Designing a minibinder against a DUF523 domain-containing protein

Target sequence: MGGKAVFVAHCILNQNSKALGFASRPGLVEWLIDFLKQGGCVVEQLPCPEMLYLGVNRWWHTRDQYDTPGFRRHCRRLAKMVADLMEYYRRRGLAVVLIGIDGSPSCGVNLTGRNPYWGGEPRASAEQYQVVEGMGVWMEELLKEVERRGIKRFKVIGLAMDLPGFDLKRSLKMLESELEG

Starting binder sequence: MRELKLDLLAAIYENDKEDFKHYMKKFMKESGMSKKEAIEYLADSFGSRQKSIKKFIKKELLQ

Predicted complex (target, then binder):
């Protein structure tokens, strides 16, 4: 696992995700950091586009609410800064790994959250949040910038840590396998 | 061995006493480590928190 710069979605490490009702045990965030550091990885925390755009007291949004020209423009600005740092590590011989949060409307890699009718009321319920195949808006714009720059030795991983059925043992084994190369 | 180590680390993070005891027995048998050696080995994964993790394992997971 050594020789990698691992960019971790801000929401994984920031307790701001607590607004979704997932009370992380004291070790949930630490398990990923501990694992990556033991593997000799450099760990970089991504900015949180949602927090920077709407603040910490924002309402729960789906991908549909974030999929706007303004938010995407905001994400593109952040993506350029992140990609600069990715290229810095690449020039030093490090492979680059990006870790997102599956189910997130902004940070999802394989799964995101949608509801085209989510609007008109400030409150939403978990039943109305539809987890679907697809990528979050932030991840889309970040990966577009990575592709535009031609960054090589790049891998993206989605962790479903906020979704029902999350299995820490399975996730650790998957991460070991993915980061071995 | 690596899979058993990961199973044990997950049990520590989840405070899962039953899984920890189950995988610890298998890990000690396969590795040849004593209980004390295995606890040291696992705690090494926690860097500066090694001492608190060893205490946690002994008091909460092995009781």
């Amino acid at each position: 696992m050594g020789g990698k710069a691992v960019f971790v979605a801000h929401c994984i490490l920031n307790q701001n995700s607590k607004a979704l009702g997932f009370a992380s045990r004291p070790g949930l965030v630490e398990w990923l950091i501990d694992f990556l550091k033991q593997g000799g990885c450099v760990v970089e925390q991504l900015p949180c586009p949602e927090m920077l755009y709407l603040g910490v007291n924002r309402w729960w949004h789906t991908r549909d609410q974030y999929d706007t020209p303004g938010f995407r423009r905001h994400c593109r600005r952040l993506a350029k800064m992140v990609a600069d740092l990715m290229e810095y590590y690449r020039r030093r011989g490090l492979a680059v790994v990006l870790i997102g949060i599956d189910g997130s409307p902004s940070c999802g890699v394989n799964l995101t959250g949608r509801n085209p009718y989510w609007g008109g009321e400030p409150r939403a319920s978990a039943e109305q949040y539809q987890v679907v195949e697809g990528m979050g808006v932030w991840m889309e714009e970040l990966l577009k910038e990575v592709e535009r720059r031609g960054i090589k030795r790049f891998k993206v991983i989605g962790l479903a840590m906020d979704l029902p059925g999350f299995d820490l043992k399975r996730s650790l084994k998957m991460l070991e396998s993915e980061l071995e190369g | 061995m690596r899979e058993l180590k990961l199973d044990l680390l997950a049990a520590i993070y989840e405070n899962d006493k039953e899984d920890f005891k189950h995988y610890m027995k298998k890990f000690m048998k396969e590795s040849g480590m004593s209980k004390k050696e295995a606890i040291e080995y696992l705690a090494d994964s926690f860097g500066s928190r090694q001492k608190s993790i060893k205490k946690f394992i002994k008091k909460e997971l092995l009781q």

All structures and outcomes here are computed rather than measured, with the effect of each sequence change inferred from how a structure prediction model rates the interface.

1. The replacement L9->R, in the binder's first helix, is predicted to impair binding relative to the starting design. It trades a hydrophobic side chain for a long, positively charged one. The model cannot place either binder reliably on the target, so no contact explains the difference, and the starting sequence remains the best design so far.

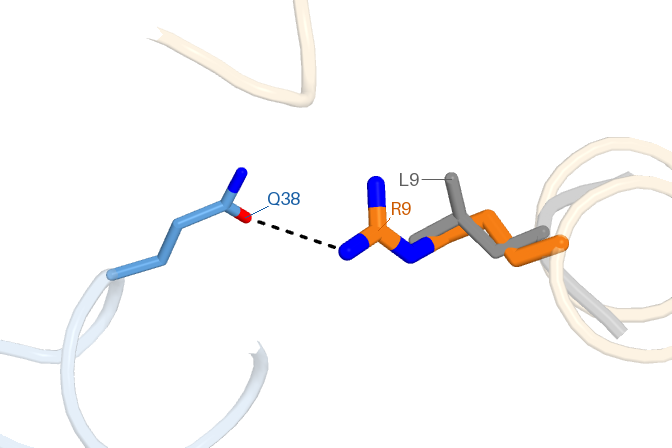
Close-up of L9->R with target Q38, showing the old side chain in gray, the new one in orange and target residues in blue. Only one of the repeated predictions is pictured each time, with dashes for its possible hydrogen bonds; the description keeps to bonds found in a majority of the models.

2. With A10->N in helix 1 and S45->N in helix 3, the modelled interaction gets weaker. Asparagine is less comfortable in a helix than alanine, which could contribute. But the docking is still uncertain and the two effects cannot be separated. Neither replacement is kept.

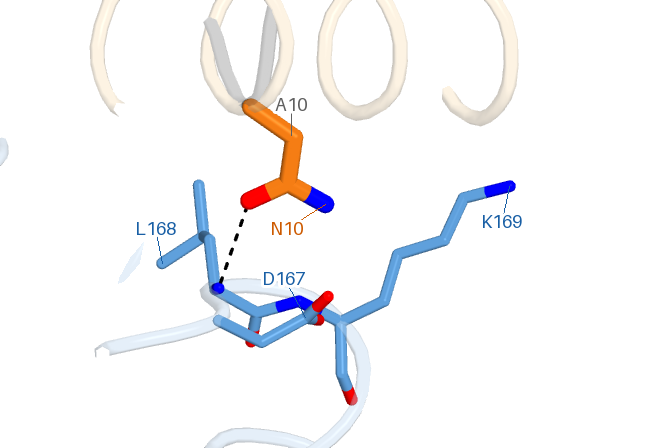
A10->N, with the two designs superimposed and target D167, L168 and K169 drawn.

3. R49->Q, in the loop after helix 3, is expected to reduce affinity. Glutamine keeps some ability to hydrogen bond but gives up the positive charge. Without a dependable pose we cannot say what that charge was doing, and the arginine stays.

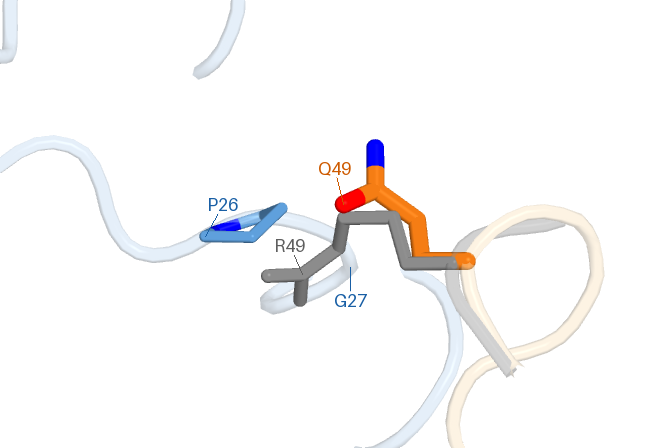
R49->Q, with the two designs superimposed and target P26 and G27 drawn.

4. Pairing R2->K with D7->N, both in helix 1, is predicted to be deleterious. The first preserves a positive charge and the second removes a negative one. Again there is no well-defined interface to interpret, so we stay with the starting design.

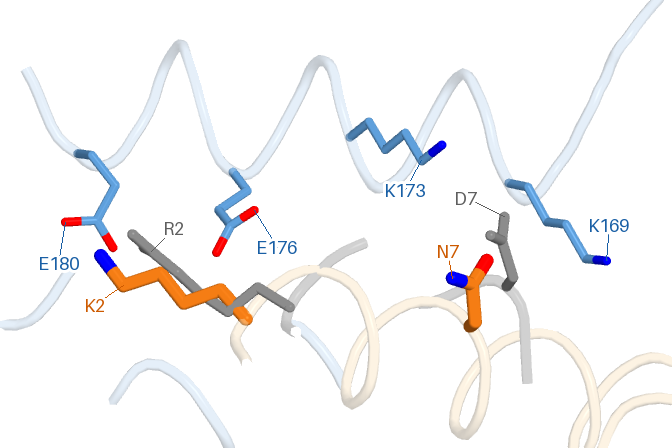
R2->K and D7->N, shown with target K169, K173, E176 and E180.

5. K5->E in helix 1, together with Q50->K in helix 4, is predicted to improve binding. The binder now settles into a credible pose, with helix 1 against a helical face of the target. Binder E5 only grazes target Q38, and K50 has no consistent partner, so their direct contacts hardly explain the gain. The rearranged charges may act indirectly, and we cannot tell which matters more. Both are carried forward in the best design so far.

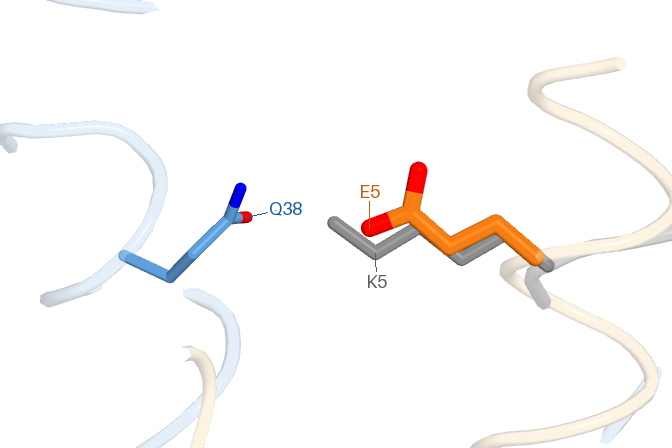
Close-up of K5->E with target Q38.

6. The replacement E14->P is predicted to diminish binding sharply. Binder E14, in helix 1, lies against target L168, and with proline there the complex loses its defined pose. Proline lacks a backbone amide hydrogen and restricts the chain, so it probably distorts the helix as well as removing that contact. E14 is retained.

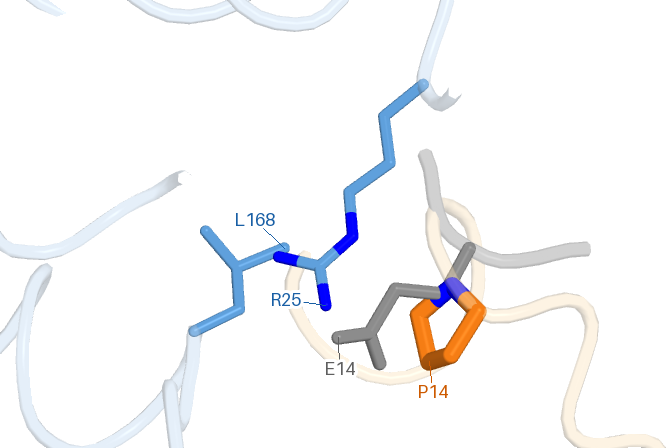
E14->P, shown with target R25 and L168.

7. Combining D7->E in helix 1 with Y23->W in helix 2 is expected to reduce affinity. Binder D7 rests on target K169 and forms a salt bridge with K173. The longer glutamate still rests on K169 but now pairs with that lysine instead. Meanwhile binder Y23's light touch on target K169 disappears with tryptophan. The pose shifts, separating binder L6 from target L172 and binder Y13 from target E30. That lost packing is a plausible cause, though either replacement could be responsible, and both are dropped.

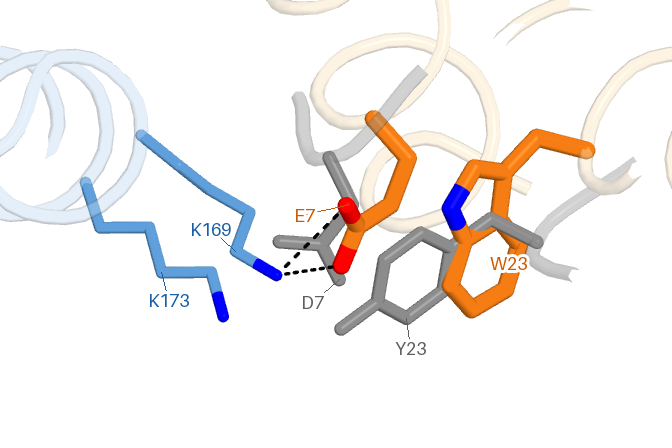
D7->E and Y23->W, shown with target K169 and K173.

8. L9->R, now on the background of E5 and K50, is predicted to boost binding substantially. The leucine has no lasting contact with the target, whereas arginine reaches target Q38 and hydrogen bonds to it. Binder E5 also gains a hydrogen bond to Q38, and binder R49 now packs against target D34. A glutamine amide can both donate and accept hydrogen bonds, so it suits this basic and acidic pair. The same replacement was unfavorable in design 1, which suggests that it pays off only once the binder is suitably seated. R9 joins the best design so far.

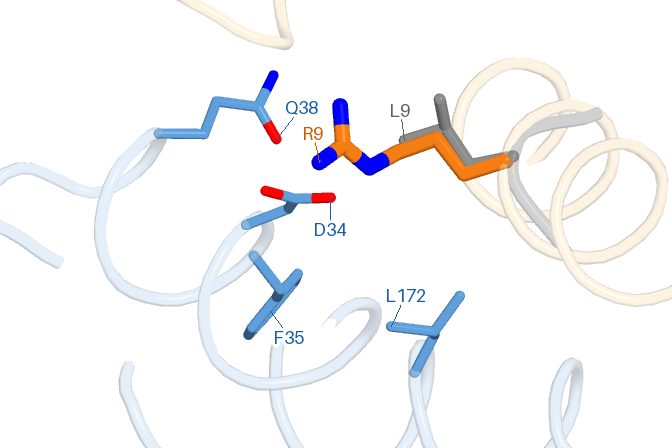
L9->R, shown with target D34, F35, Q38 and L172.

9. With R49->L, the modelled interaction gets much weaker. From its loop, binder R49 forms salt bridges with target E30 and D34 and also lies along D34. Leucine merely brushes D34, and the pose moves. A hydrophobic side chain offers these carboxylates neither charge nor hydrogen bonds, which likely accounts for the loss. We keep the arginine.

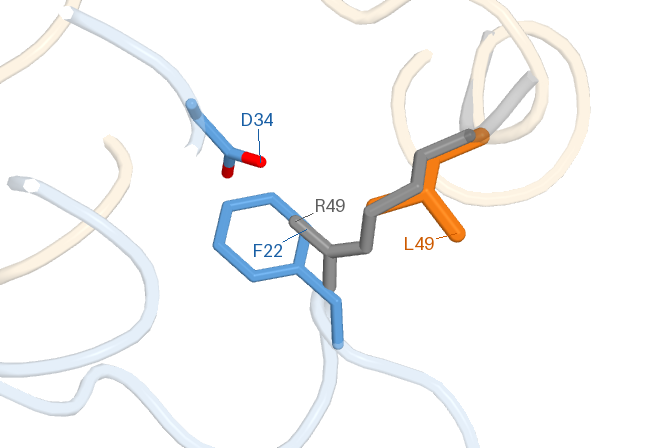
R49->L, with the two designs superimposed and target F22 and D34 drawn.

10. L6->I, in helix 1, is predicted to impair binding severely. Binder L6 nestles among target F35, L172, K173 and E176. Isoleucine keeps the others but loses F35. Elsewhere, binder Y23 gains a hydrogen bond to target K169 and binder R49 leans on target E30, evidently without compensating. Isoleucine has the same volume as leucine but branches nearer the backbone, so shape and reach appear to matter here. L6 stays.

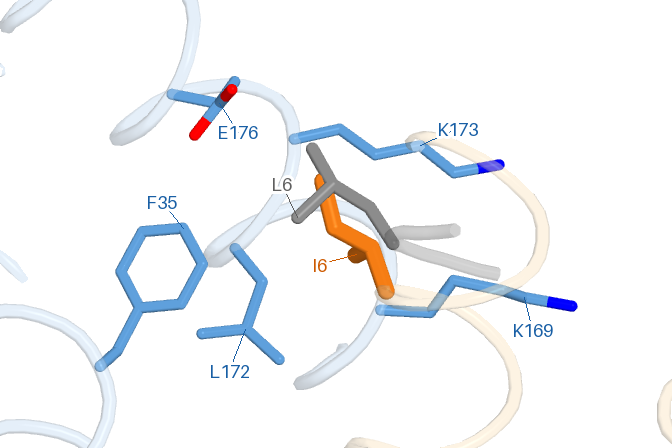
L6->I, shown with target F35, K169, L172, K173 and E176.

11. Repeating R49->Q on the best design so far is expected to reduce affinity greatly. Glutamine hydrogen bonds to target D34, but the salt bridges to E30 and D34 are gone, and binder F46 also comes away from D34. As with leucine, a neutral side chain seems a poor match for this acidic patch, even when it is polar. The replacement is discarded.

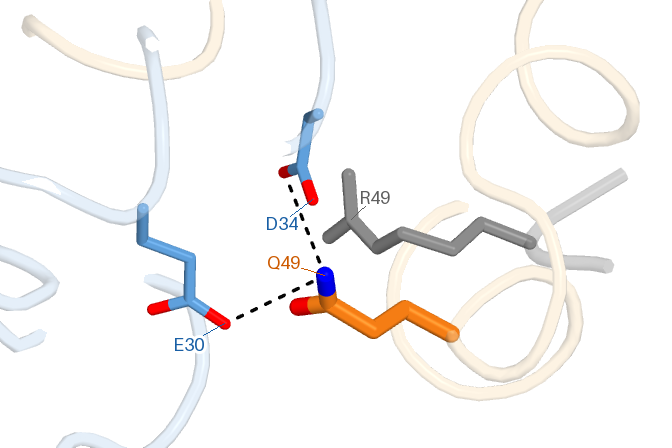
R49->Q, shown with target E30 and D34.

12. A10->N and Y13->F, both in helix 1, are together predicted to be strongly deleterious. Binder A10 fits against target L168 and K169. Binder Y13 packs among target E30, W31, D34 and L168 and hydrogen bonds to D34. After the replacements the model finds no reliable pose. Asparagine may crowd a space suited to a methyl group, and phenylalanine lacks the hydroxyl for the hydrogen bond. Neither is tested alone, so the cause remains open, and both original residues stay.

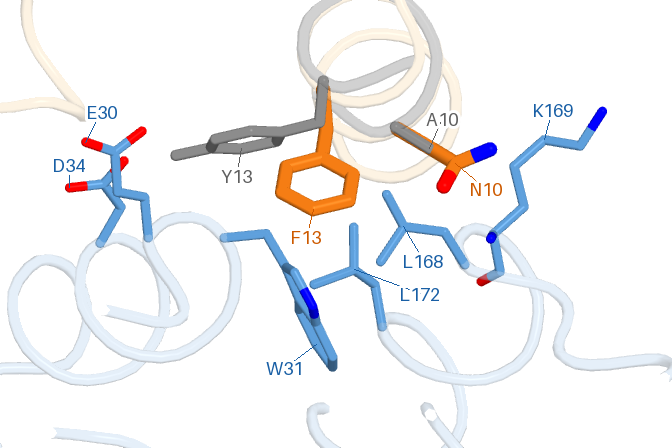
Y13->F and A10->N, with the two designs superimposed and target E30, W31, D34, L168, K169 and L172 drawn.

13. When L6->I is combined with F46->L in helix 3, the modelled interaction becomes far weaker. Binder L6 had occupied its site beside target F35 and L172, and F46 had covered target D34, but now the docking is uncertain altogether. Since isoleucine alone was already very costly in design 10, this says little about the smaller side chain at position 46. Neither is carried forward.

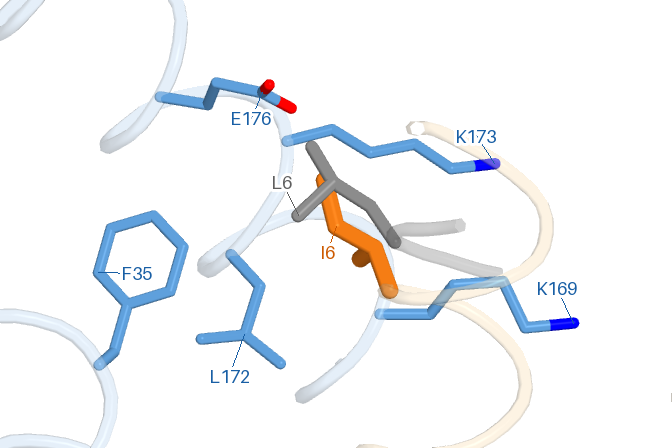
The L6->I replacement of this pair, with target F35, K169, L172, K173 and E176.

14. Y41->D in helix 3 and S52->E in helix 4 are jointly expected to enhance affinity. Position 41 has no persistent target contact with either side chain. At position 52, serine had none either, while glutamate lightly touches the target loop at K18, A19 and L20. Added negative charge near that lysine might help, but such faint contacts are a thin explanation, and neither replacement can take sole credit. Both enter the best design so far.

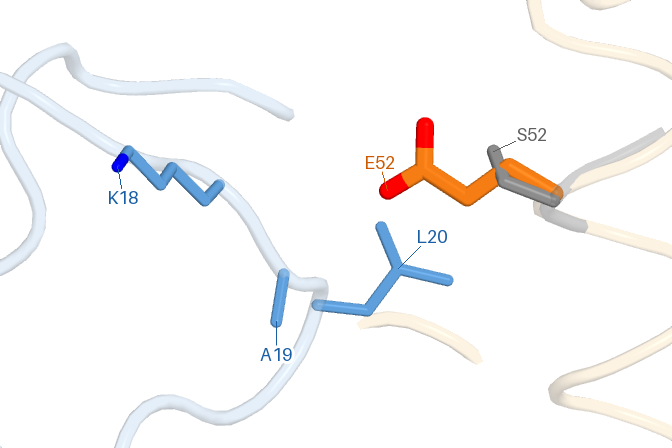
S52->E, with the two designs superimposed and target K18, A19 and L20 drawn.

15. L6->H with R49->K is predicted to diminish binding markedly. The pair replaces the leucine lodged against target F35 and L172 and the arginine bridging target E30 and D34, and no trustworthy pose remains. Histidine is flatter and more polar than leucine. Lysine keeps the charge but lacks arginine's broad guanidinium group. Either could be costly, so we cannot say whether lysine alone would be tolerated. Both are rejected.

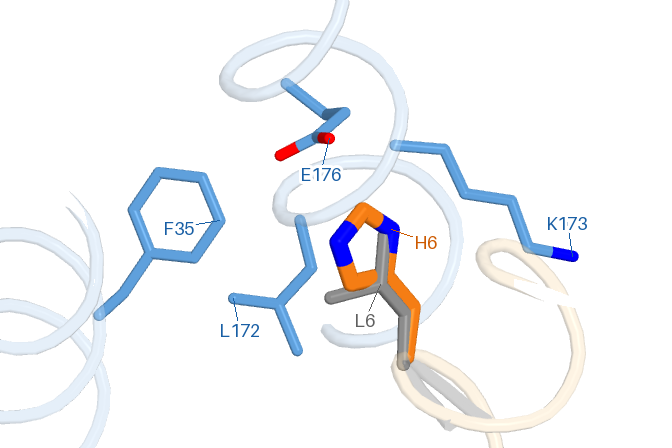
L6->H, with the two designs superimposed and target F35, L172, K173 and E176 drawn.

The best design overall is design 14, which carries K5->E, L9->R, Y41->D, Q50->K and S52->E. It is predicted to bind far better than the starting design, and its modelled interface is well defined.

Final binder sequence: MRELELDLRAAIYENDKEDFKHYMKKFMKESGMSKKEAIEDLADSFGSRKKEIKKFIKKELLQ

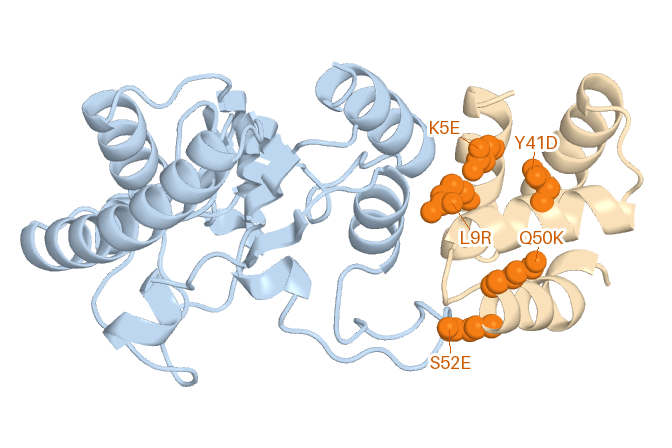
The whole final complex, with the target in pale blue, the binder in pale orange and the side chains that differ from the start as orange spheres.

For this target, the predictions favor a binder helix with close-fitting side chains at its center. That means leucine at position 6 against target F35 and L172, a small alanine at 10 against L168 and K169, and tyrosine at 13 packing among F22, E30, W31 and L168 while hydrogen bonding to D34. Binder E14 adds packing on target L168, and F46 on target D34. The evidence is firmest for L6, since positions 10, 13 and 46 were changed only in pairs.

Around that center, the favored side chains are polar and complementary. Arginine at binder position 49 pairs with target E30 and D34. Binder R2, E5 and R9 hydrogen bond to target Q38, with R2 also forming a salt bridge to target E176. Binder D7 and D19 pair with target K173 and K169, respectively, and binder Y23 rests on K169.

The predictions argue against isoleucine at position 6, proline at 14 and neutral replacements at 49. They also suggest retesting a replacement once the pose has settled, since arginine at 9 is favored only after E5 and K50 are in place.